# Mutations at the interface of a nanobody designed against Thermocrinis Cas6

A phenylalanine in a surface loop, close to a glutamate on the adjoining strand, marked the site studied on the Thermocrinis CRISPR precursor RNA processing endoribonuclease Cas6. All structures and effects on binding described here were predicted by computation, and none represents an experimental observation.

Target sequence: MPVLVELSFRLKEVPEVLYPADVHGLFFNLFEESIAERLHREPKKPFSIKGFSLENSTLRLELALLEDKLYPALIHGYYFPKRDLHLRGIALNPIKGKGLKEKKALSYQELLETEPHRKLQMEFFSPTAFNRFKFDYPLPEPHLVFYNLASRWNTFSEIPIEISETEILKNTMVYEFEGATQEFVIDQKLKRVGFVGRVVFLVKDPEVAKKLSVLALFSNFAGVGIKTTMGMGAVKASLKGAIQRSSPEN

Starting nanobody sequence: QVQLVESGGGLVQPGGSLRLSCVASGFPPGIFRYSAMGWFRQAPGKEREGLSRIGPPGYEYTSYSDSVKGRFTISRDNAKNTVYLQMNSLKPEDTAVYYCARQKYIPALGGEYDYWGQGTQVTVSS

The predicted pose of the binder on its target:
């Protein structure tokens, strides 16, 4: 079941710099060794990091879990850590009481019940890119966006969404586009370039619109593109233009 | 080219208030909103001090240094490509040149800022 979670931690002191790679390492340290080892090995990760902030010695981490077993394990590791937690060598502790917040949870079955919509808006809040041979491709082409989402959906859901890149290309256009490329720093030595902005996709075929509407809402949890485990590809999707029955003969 | 221009500085008595503005130009249309922005200050003979940061939509974090928390408020108007710093309960120690800056990389904390304004003087004196 996809779940969006906010974790808060109290740091002993404030670091001068904090990278996404540091927060990614903290996330792994919240799990038992066997679970952390499995997550490291998996080619498609069952989580995404949506963002983080540090204010008044409080780290807030927003993340999504895409696999049922991870949420109970995260709750346990957050409240009962097996090891002392550190971030850039600085000790940190969970915040008792309300340091873990479930922001949203939707099962894969609930997502499949999404009404089909013709206009799918996505706002790409963090740089979003795709693997293209030897280069990152930083433009949110319909087939790159939705095929990436379908591949991730099919990895974690028991009920597949079958759609090809060709079906997406034939049935989906970019209706509105506003954005630019922007750099994203993962650690001191590693940066990537991705798209930030807003795109509205217009979908013609009702069956394709159903599939893409489900995948658009799934993107609010999974993110889009490369390095979603590092905070790239964080998106907010919304649906417009619900497809309704318009003929009384039917 | 991106340019940042601060305004709203001046002379104020202790306990007074000022509102600084930072107007950005040269951004591609609609892109200012996806930038993290910060306010800094530098007193003579001191290093530049980070005061406050405001993140883009979806990462709408505001942060404050301990020296200004509770007295200063950062805000933004994306339609005007503007970031504000409301400064209340001003003290002589707040006397400095104030700068706005655009963060080079997101969502990194403490990352580099790639565009800086020329600064506006704030003087808190009787």
């Amino acid at each position: 079941m996809p779940v969006l979670v906010e974790l808060s931690f109290r740091l002993k002191e404030v670091p001068e710099v904090l990278y996404p790679a540091d927060v990614h390492g903290l996330f792994f340290n919240l799990f038992e060794e066997s679970i952390a080892e499995r997550l490291h090995r998996e080619p498609k990760k069952p989580f995404s990091i949506k963002g983080f902030s540090l204010e008044n010695s409080t780290l807030r981490l927003e993340l999504a879990l895409l696999e049922d077993k991870l949420y109970p394990a995260l709750i346990h590791g957050y409240y009962f850590p097996k090891r002392d937690l550190h971030l850039r060598g600085i000790a940190l502790n969970p915040i008792k009481g309300k340091g873990l917040k479930e922001k949203k949870a939707l099962s894969y079955q609930e997502l499949l019940e999404t009404e089909p919509h013709r206009k799918l808006q996505m706002e790409f809040f963090s740089p979003t890119a795709f693997n293209r041979f030897k280069f990152d491709y930083p433009l949110p082409e319909p087939h790159l966006v939705f095929y990436n989402l379908a591949s991730r959906w099919n990895t974690f859901s028991e009920i597949p969404i079958e759609i090809s890149e060709t079906e997406i290309l034939k049935n989906t256009m970019v209706y509105e586009f506003e954005g630019a490329t922007q750099e994203f720093v993962i650690d001191q030595k590693l940066k990537r370039v991705g798209f930030v902005g807003r795109v509205v996709f217009l979908v013609k075929d009702p069956e394709v619109a159903k599939k893409l509407s489900v995948l658009a809402l799934f993107s609010n949890f999974a993110g889009v593109g490369i390095k979603t485990t590092m905070g790239m590809g964080a998106v907010k999707a919304s649906l417009k233009g619900a497809i309704q029955r318009s003929s009384p003969e039917n | 080219q991106v340019q940042l221009v601060e305004s709203g500085g001046g002379l104020v008595q202790p306990g007074g208030s000022l509102r600084l503005s930072c107007v950005a130009s040269g951004f591609p249309p609609g892109i200012f909103r996806y930038s993290a922005m910060g306010w800094f200050r530098q007193a003579p003979g001191k290093e530049r001090e980070g005061l406050s940061r405001i993140g883009p939509p979806g990462y709408e974090y505001t942060s404050y240094s301990d020296s200004v928390k509770g007295r200063f408020t950062i805000s933004r108007d994306n339609a005007k490509n503007t970031v504000y710093l409301q400064m209340n309960s001003l003290k002589p120690e707040d006397t400095a040149v104030y700068y706005c800056a655009r963060q080079k990389y997101i969502p990194a904390l403490g990352g580099e800022y790639d565009y800086w304004g020329q600064g506006t003087q704030v003087t808190v004196s009787s």

Residues were numbered sequentially along each chain, without an antibody numbering scheme. In the starting complex, that phenylalanine, target Phe125, met binder Tyr34 from CDR1 and Pro57 and Tyr59 from CDR2. CDR3 lay across target Leu18, Pro20, Phe184 and Val185. Each mutant was built from the best design so far and compared with it.

## 1. Y34H and T62Y

Together, Y34H in CDR1 and T62Y in CDR2 were expected to reduce affinity. Binder Tyr34 had hydrogen-bonded to target Glu123 and rested against Phe125, Val196 and Gly197, whereas binder Thr62 had only grazed target Glu55. The mutant could not be placed reliably and was discarded. The shorter histidine may have failed to reproduce the tyrosine's contacts, but the added bulk at position 62 could also have contributed.

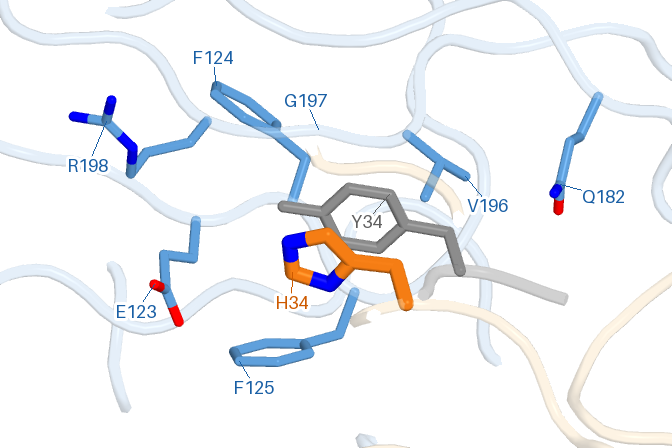
Y34H is shown with target Glu123, Phe125 and Val196, with the old side chain gray, the new one orange and target residues blue. Only one of the repeated predictions is pictured each time, with dashes for its possible hydrogen bonds; a bond that most other predictions lack is treated as absent in the text.

## 2. G30Y

The CDR1 mutation G30Y was expected to hurt binding severely. Binder Gly30 had made only marginal contact with target Glu178, and the mutant had no dependable binding orientation. A large ring may not have fitted there, or the loop may have needed the backbone freedom of glycine, which was retained.

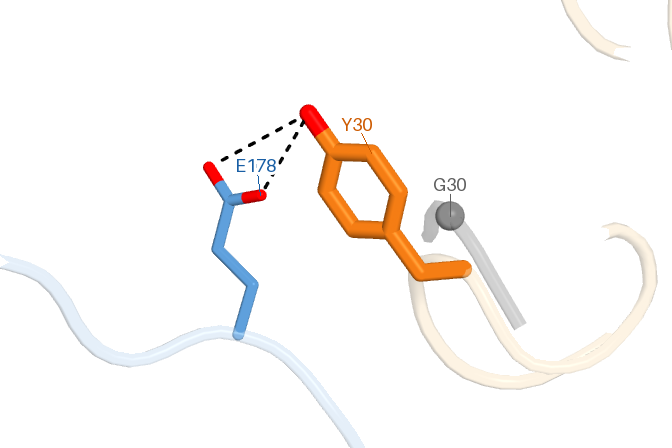
G30Y is shown beside target Glu178.

## 3. L109I

In CDR3, L109I was expected to enhance affinity. Like the leucine before it, binder Ile109 lay against target Leu18 and Leu54 and shared a backbone hydrogen bond with Leu18. These unchanged contacts did not explain the gain, although a β-branched side chain may have suited the local backbone better. The mutation was carried forward.

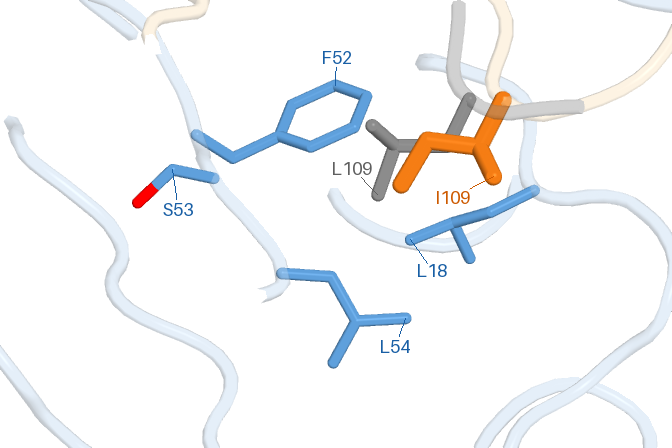
L109I is shown with target Leu18, Phe52, Ser53 and Leu54.

## 4. Y34E

With Y34E, a large reduction in affinity was expected. No reliable complex emerged, and binder Tyr34 was kept. Glutamate removed the ring that had covered target Phe125 and Val196, and would have brought a negative charge toward target Glu123. Lost packing and charge repulsion were both plausible causes.

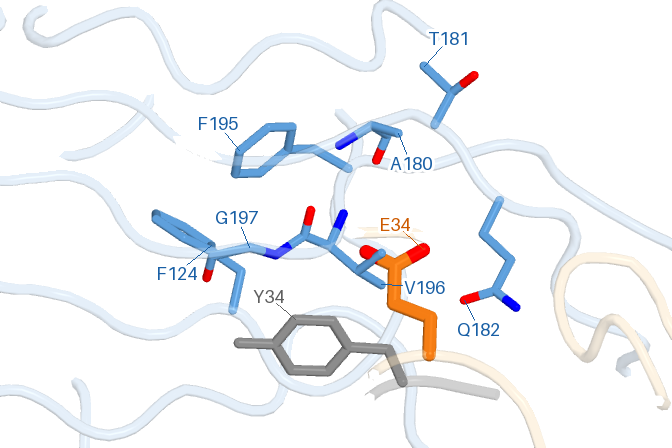
Y34E, laid onto the earlier design's pose, is shown with target Phe124, Gln182, Val196 and Gly197.

## 5. I31L and P57L

Pairing I31L in CDR1 with P57L in CDR2 was expected to hurt binding. Binder Ile31 had touched target Gly179, Ala180 and Val196, but leucine kept only Ala180. Binder Leu57 met target Phe125 as proline had, while binder Arg33 came close to the similarly charged target Arg198. Poorer packing or repulsion could have been responsible, though the two mutations were not separated. Neither was kept.

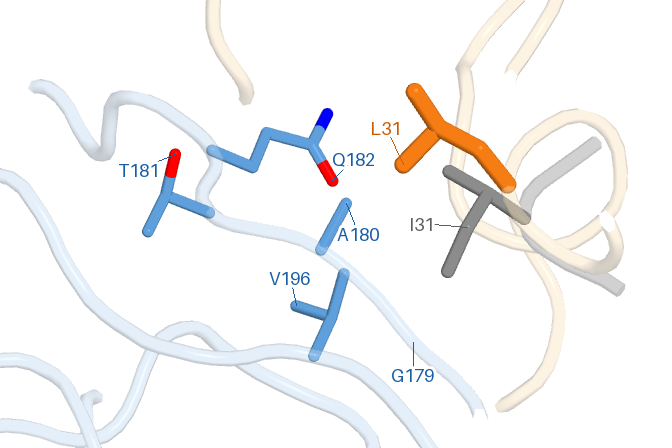
I31L is shown with target Gly179, Ala180 and Val196.

## 6. I31M

The I31M mutation was expected to leave affinity about the same. Binder Met31 preserved the contacts with target Gly179, Ala180 and Val196, suggesting that a flexible nonpolar chain could cover the same patch as isoleucine. Binder Tyr59 also gained contact with target Ser126, and binder Thr62 formed a backbone hydrogen bond with target Leu54. These additions brought no clear predicted benefit, and Ile31 stayed.

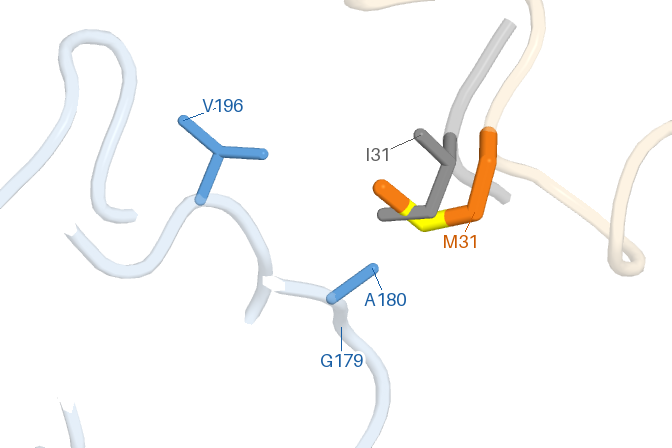
I31M is shown against target Gly179, Ala180 and Val196.

## 7. Y34L and I106V

A mutant carrying Y34L in CDR1 and I106V in CDR3 was expected to reduce affinity sharply. Its position on the target was uncertain, and it was dropped. Leucine could not supply the hydroxyl that binder Tyr34 offered target Glu123. Valine shortened binder Ile106, which had contacted target Pro127 and Gln182 while its backbone bonded to Glu183 and Val185. The result agreed with the earlier losses of Tyr34, but a cost from valine could not be excluded.

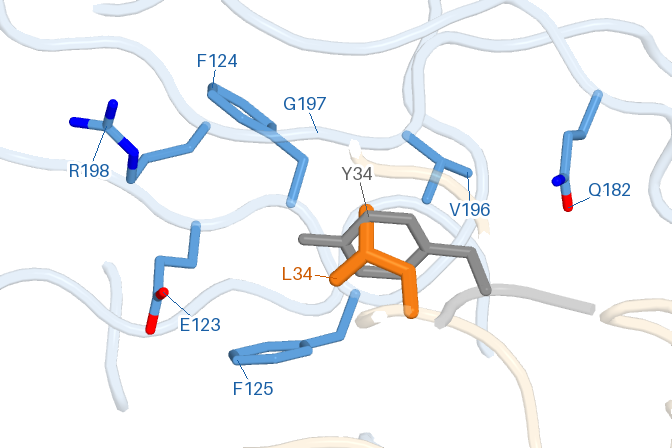
Y34L is shown among target Glu123, Phe125, Val196 and Gly197.

## 8. P57R, Y59F and A108V

The CDR2 mutations P57R and Y59F, combined with A108V in CDR3, were expected to help binding. Binder Arg57 maintained contact with target Phe125 and formed a salt bridge with Glu123, while binder Arg33 lost its own bridge to that glutamate. Arginine can offer both an aliphatic stem to a ring and a charged tip to an acid, which may have suited this pair of target residues.

Lacking a hydroxyl, binder Phe59 gave up a hydrogen bond to the backbone of target Gly231, but packed against that residue and Ser126 in addition to Gly51, Phe52 and Phe184. Binder Val108 touched target Tyr19 as alanine had, and binder Arg102 gained a hydrogen bond to target Gln182. All three mutations were carried forward, and none could be credited alone.

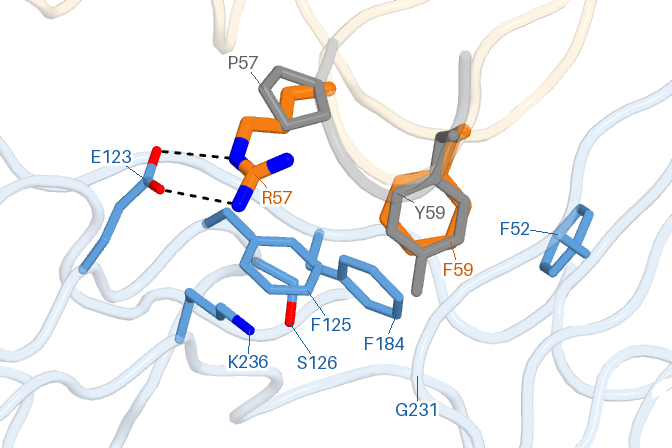
Y59F and P57R are shown with target Phe52, Glu123, Phe125, Ser126, Phe184 and Gly231.

## 9. R57M and Y61R

Introducing R57M and Y61R into CDR2 was expected to reduce affinity greatly. Binder Met57 still touched target Phe125 but could not form the salt bridge with Glu123. Binder Tyr61 had rested on target Ser53 and Leu54; arginine kept Ser53 and paired with target Glu6, but lay near the positive charges of target Arg60 and Lys103. Binder Gly58 and Phe59 also lost their contacts with target Phe52. These costs apparently outweighed the gains, which included a bridge from binder Arg33 to target Glu178, and the mutant was rejected.

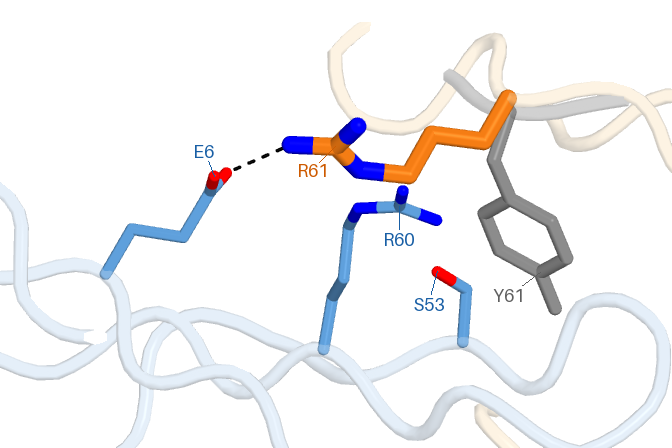
Y61R is shown with target Glu6, Ser53 and Arg60, with the old binder laid onto the new pose.

## 10. R102Q and I106D

The CDR3 pair R102Q and I106D was expected to hurt binding substantially. Binder Arg102 had hydrogen-bonded to target Gln182, and binder Ile106 had packed against target Pro127 and Gln182. The new contacts could not be assigned with confidence. An aspartate may have been unfavorable on a partly nonpolar surface near target Glu183, although losing the arginine could also have mattered. Both mutations were set aside.

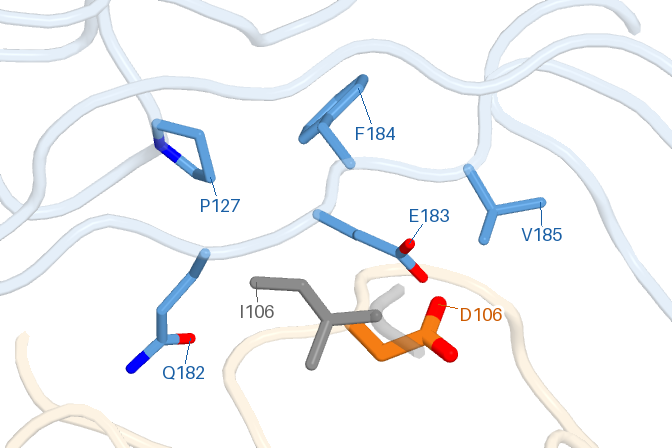
I106D is shown with target Pro127, Gln182, Glu183, Phe184 and Val185.

## 11. G58T and I106P

Combining G58T in CDR2 with I106P in CDR3 was expected to enhance affinity. The nanobody shifted on the target. Binder position 58 exchanged a backbone hydrogen bond with target Phe52 for packing against Phe125. Binder Pro106, which has no amide hydrogen, lost the backbone bonds to target Glu183 and Val185 and settled against Pro20, Phe184 and Val185.

In CDR1, Pro28 reached target Ala180, the Pro29 backbone bonded to target Gly179, and Arg33 formed a salt bridge with target Glu178. Binder Arg57 lost its packing against target Glu123 and Phe125 but kept the salt bridge. The benefit may have come from the overall change in fit and could not be assigned to either mutation. This mutant became the best design so far.

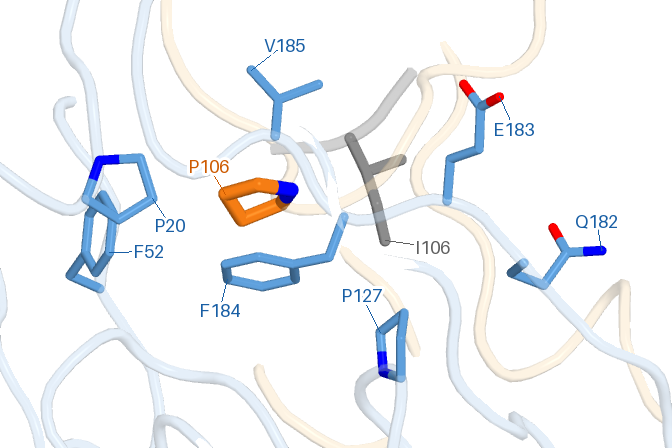
I106P is shown with target Pro20, Glu183, Phe184 and Val185.

## 12. F59Y and Y105S

For F59Y in CDR2 with Y105S in CDR3, affinity was expected to fall steeply. Binder Tyr105 had spanned target Pro127, Gln182, Phe184 and Val196, with a backbone bond to Val185, whereas serine touched and hydrogen-bonded to Glu183 alone. Binder Tyr59 left target Ser53 and Arg60 for Pro20 and Phe184. As the nanobody moved, its Pro28 and Pro29 lost their hold on target residues 178 to 180. Removal of the large ring at position 105 was a plausible but unproven cause, and the pair was not adopted.

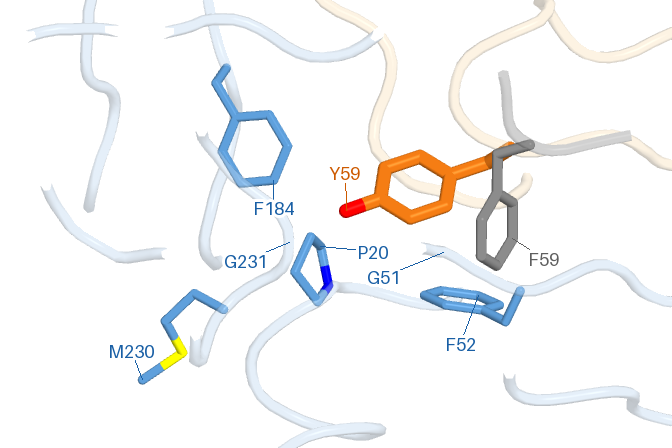
F59Y is shown with target Pro20, Gly51, Phe52 and Phe184, with the old binder laid onto the new pose.

## 13. P106A

On its own, P106A was expected to reduce affinity markedly. Where binder Pro106 had nestled against target Pro20, Phe184 and Val185, alanine only brushed target residues 182 to 185. The nanobody shifted, gaining contacts with target Gln182 and Phe125 but losing those from binder Pro29 and Arg33 to target Glu178 and Gly179. Proline was retained; its packing and rigidity probably supported the orientation that engaged CDR1.

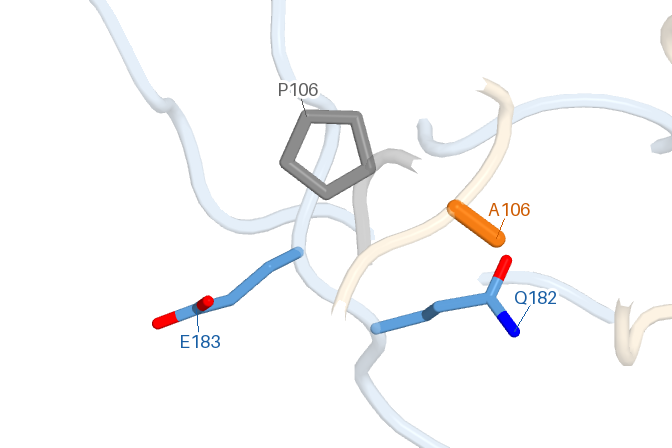
P106A is shown near target Gln182 and Glu183, with the old binder laid onto the new pose.

## 14. F59Y and Y105D

The combination of F59Y and Y105D was expected to hurt binding badly. It gave no trustworthy complex and was discarded. Aspartate was unlikely to replace the packing of binder Tyr105 against target Pro127, Phe184 and Val196. However, both mutants at position 105 also carried F59Y, so a penalty from the added hydroxyl near target Gly51 and Phe52 remained possible.

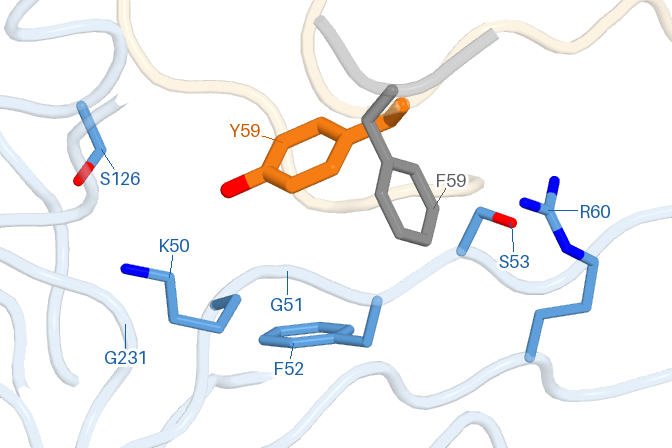
F59Y, laid onto the earlier design's pose, is shown with target Gly51, Phe52, Ser53 and Arg60.

## 15. R33Q

In CDR1, R33Q was expected neither to help nor to hurt appreciably. Binder Arg33 had paired with target Glu178 while lying near target Arg198, whereas glutamine only skimmed target Glu123. Removing an attraction and a repulsion together may have left the balance unchanged. Binder Thr58 gained contact with target Lys236, and binder Pro29 lost its backbone bond to target Gly179. Arg33 was kept.

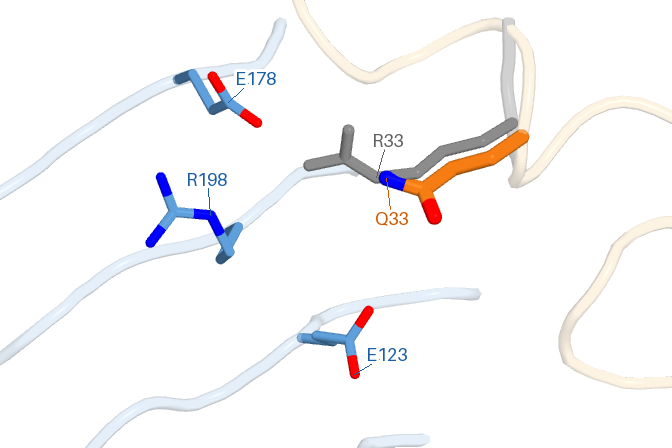
R33Q is shown with target Glu123, Glu178 and Arg198.

## The final design and what the target favored

Mutant 11 was the best design overall. It carried P57R, G58T, Y59F, I106P, A108V and L109I, and was expected to bind far better than the starting nanobody, through a confidently modelled interface.

Final nanobody sequence: QVQLVESGGGLVQPGGSLRLSCVASGFPPGIFRYSAMGWFRQAPGKEREGLSRIGPRTFEYTSYSDSVKGRFTISRDNAKNTVYLQMNSLKPEDTAVYYCARQKYPPVIGGEYDYWGQGTQVTVSS

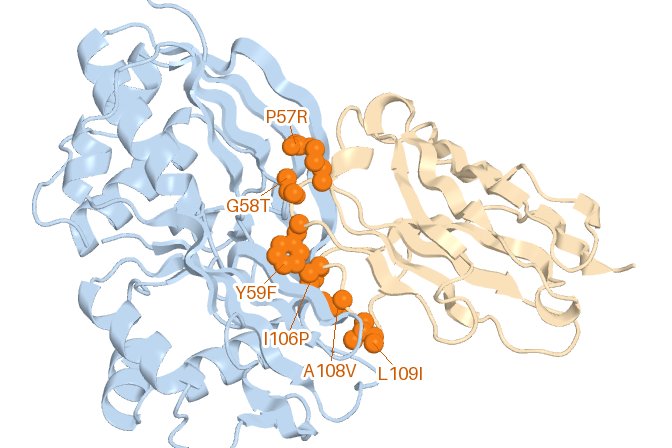
The whole final complex is shown with the target pale blue, the binder pale orange and the side chains that differ from the start as orange spheres.

Around target Glu123 and Phe125, the predictions favored a tyrosine at binder position 34, supplying both a ring and a hydrogen bond. On the nonpolar surface around target Phe184, they favored proline at binder position 106 and, less certainly, a large aromatic residue at 105. Isoleucine was preferred to leucine at binder position 109, against target Leu18 and Leu54. A positive charge at binder position 57, threonine at 58, phenylalanine at 59 and valine at 108 were supported only in combinations. Binder position 31 accepted isoleucine or methionine, and position 33 did not need its charge.

The predictions argued against replacing binder Tyr34, putting a bulky ring at Gly30 or trimming Pro106 to alanine. They also disfavored mutants that put acids at the packing positions 34, 105 and 106, or an arginine at 61 near the target's positive charges, although among these only the acid at 34 was tested alone.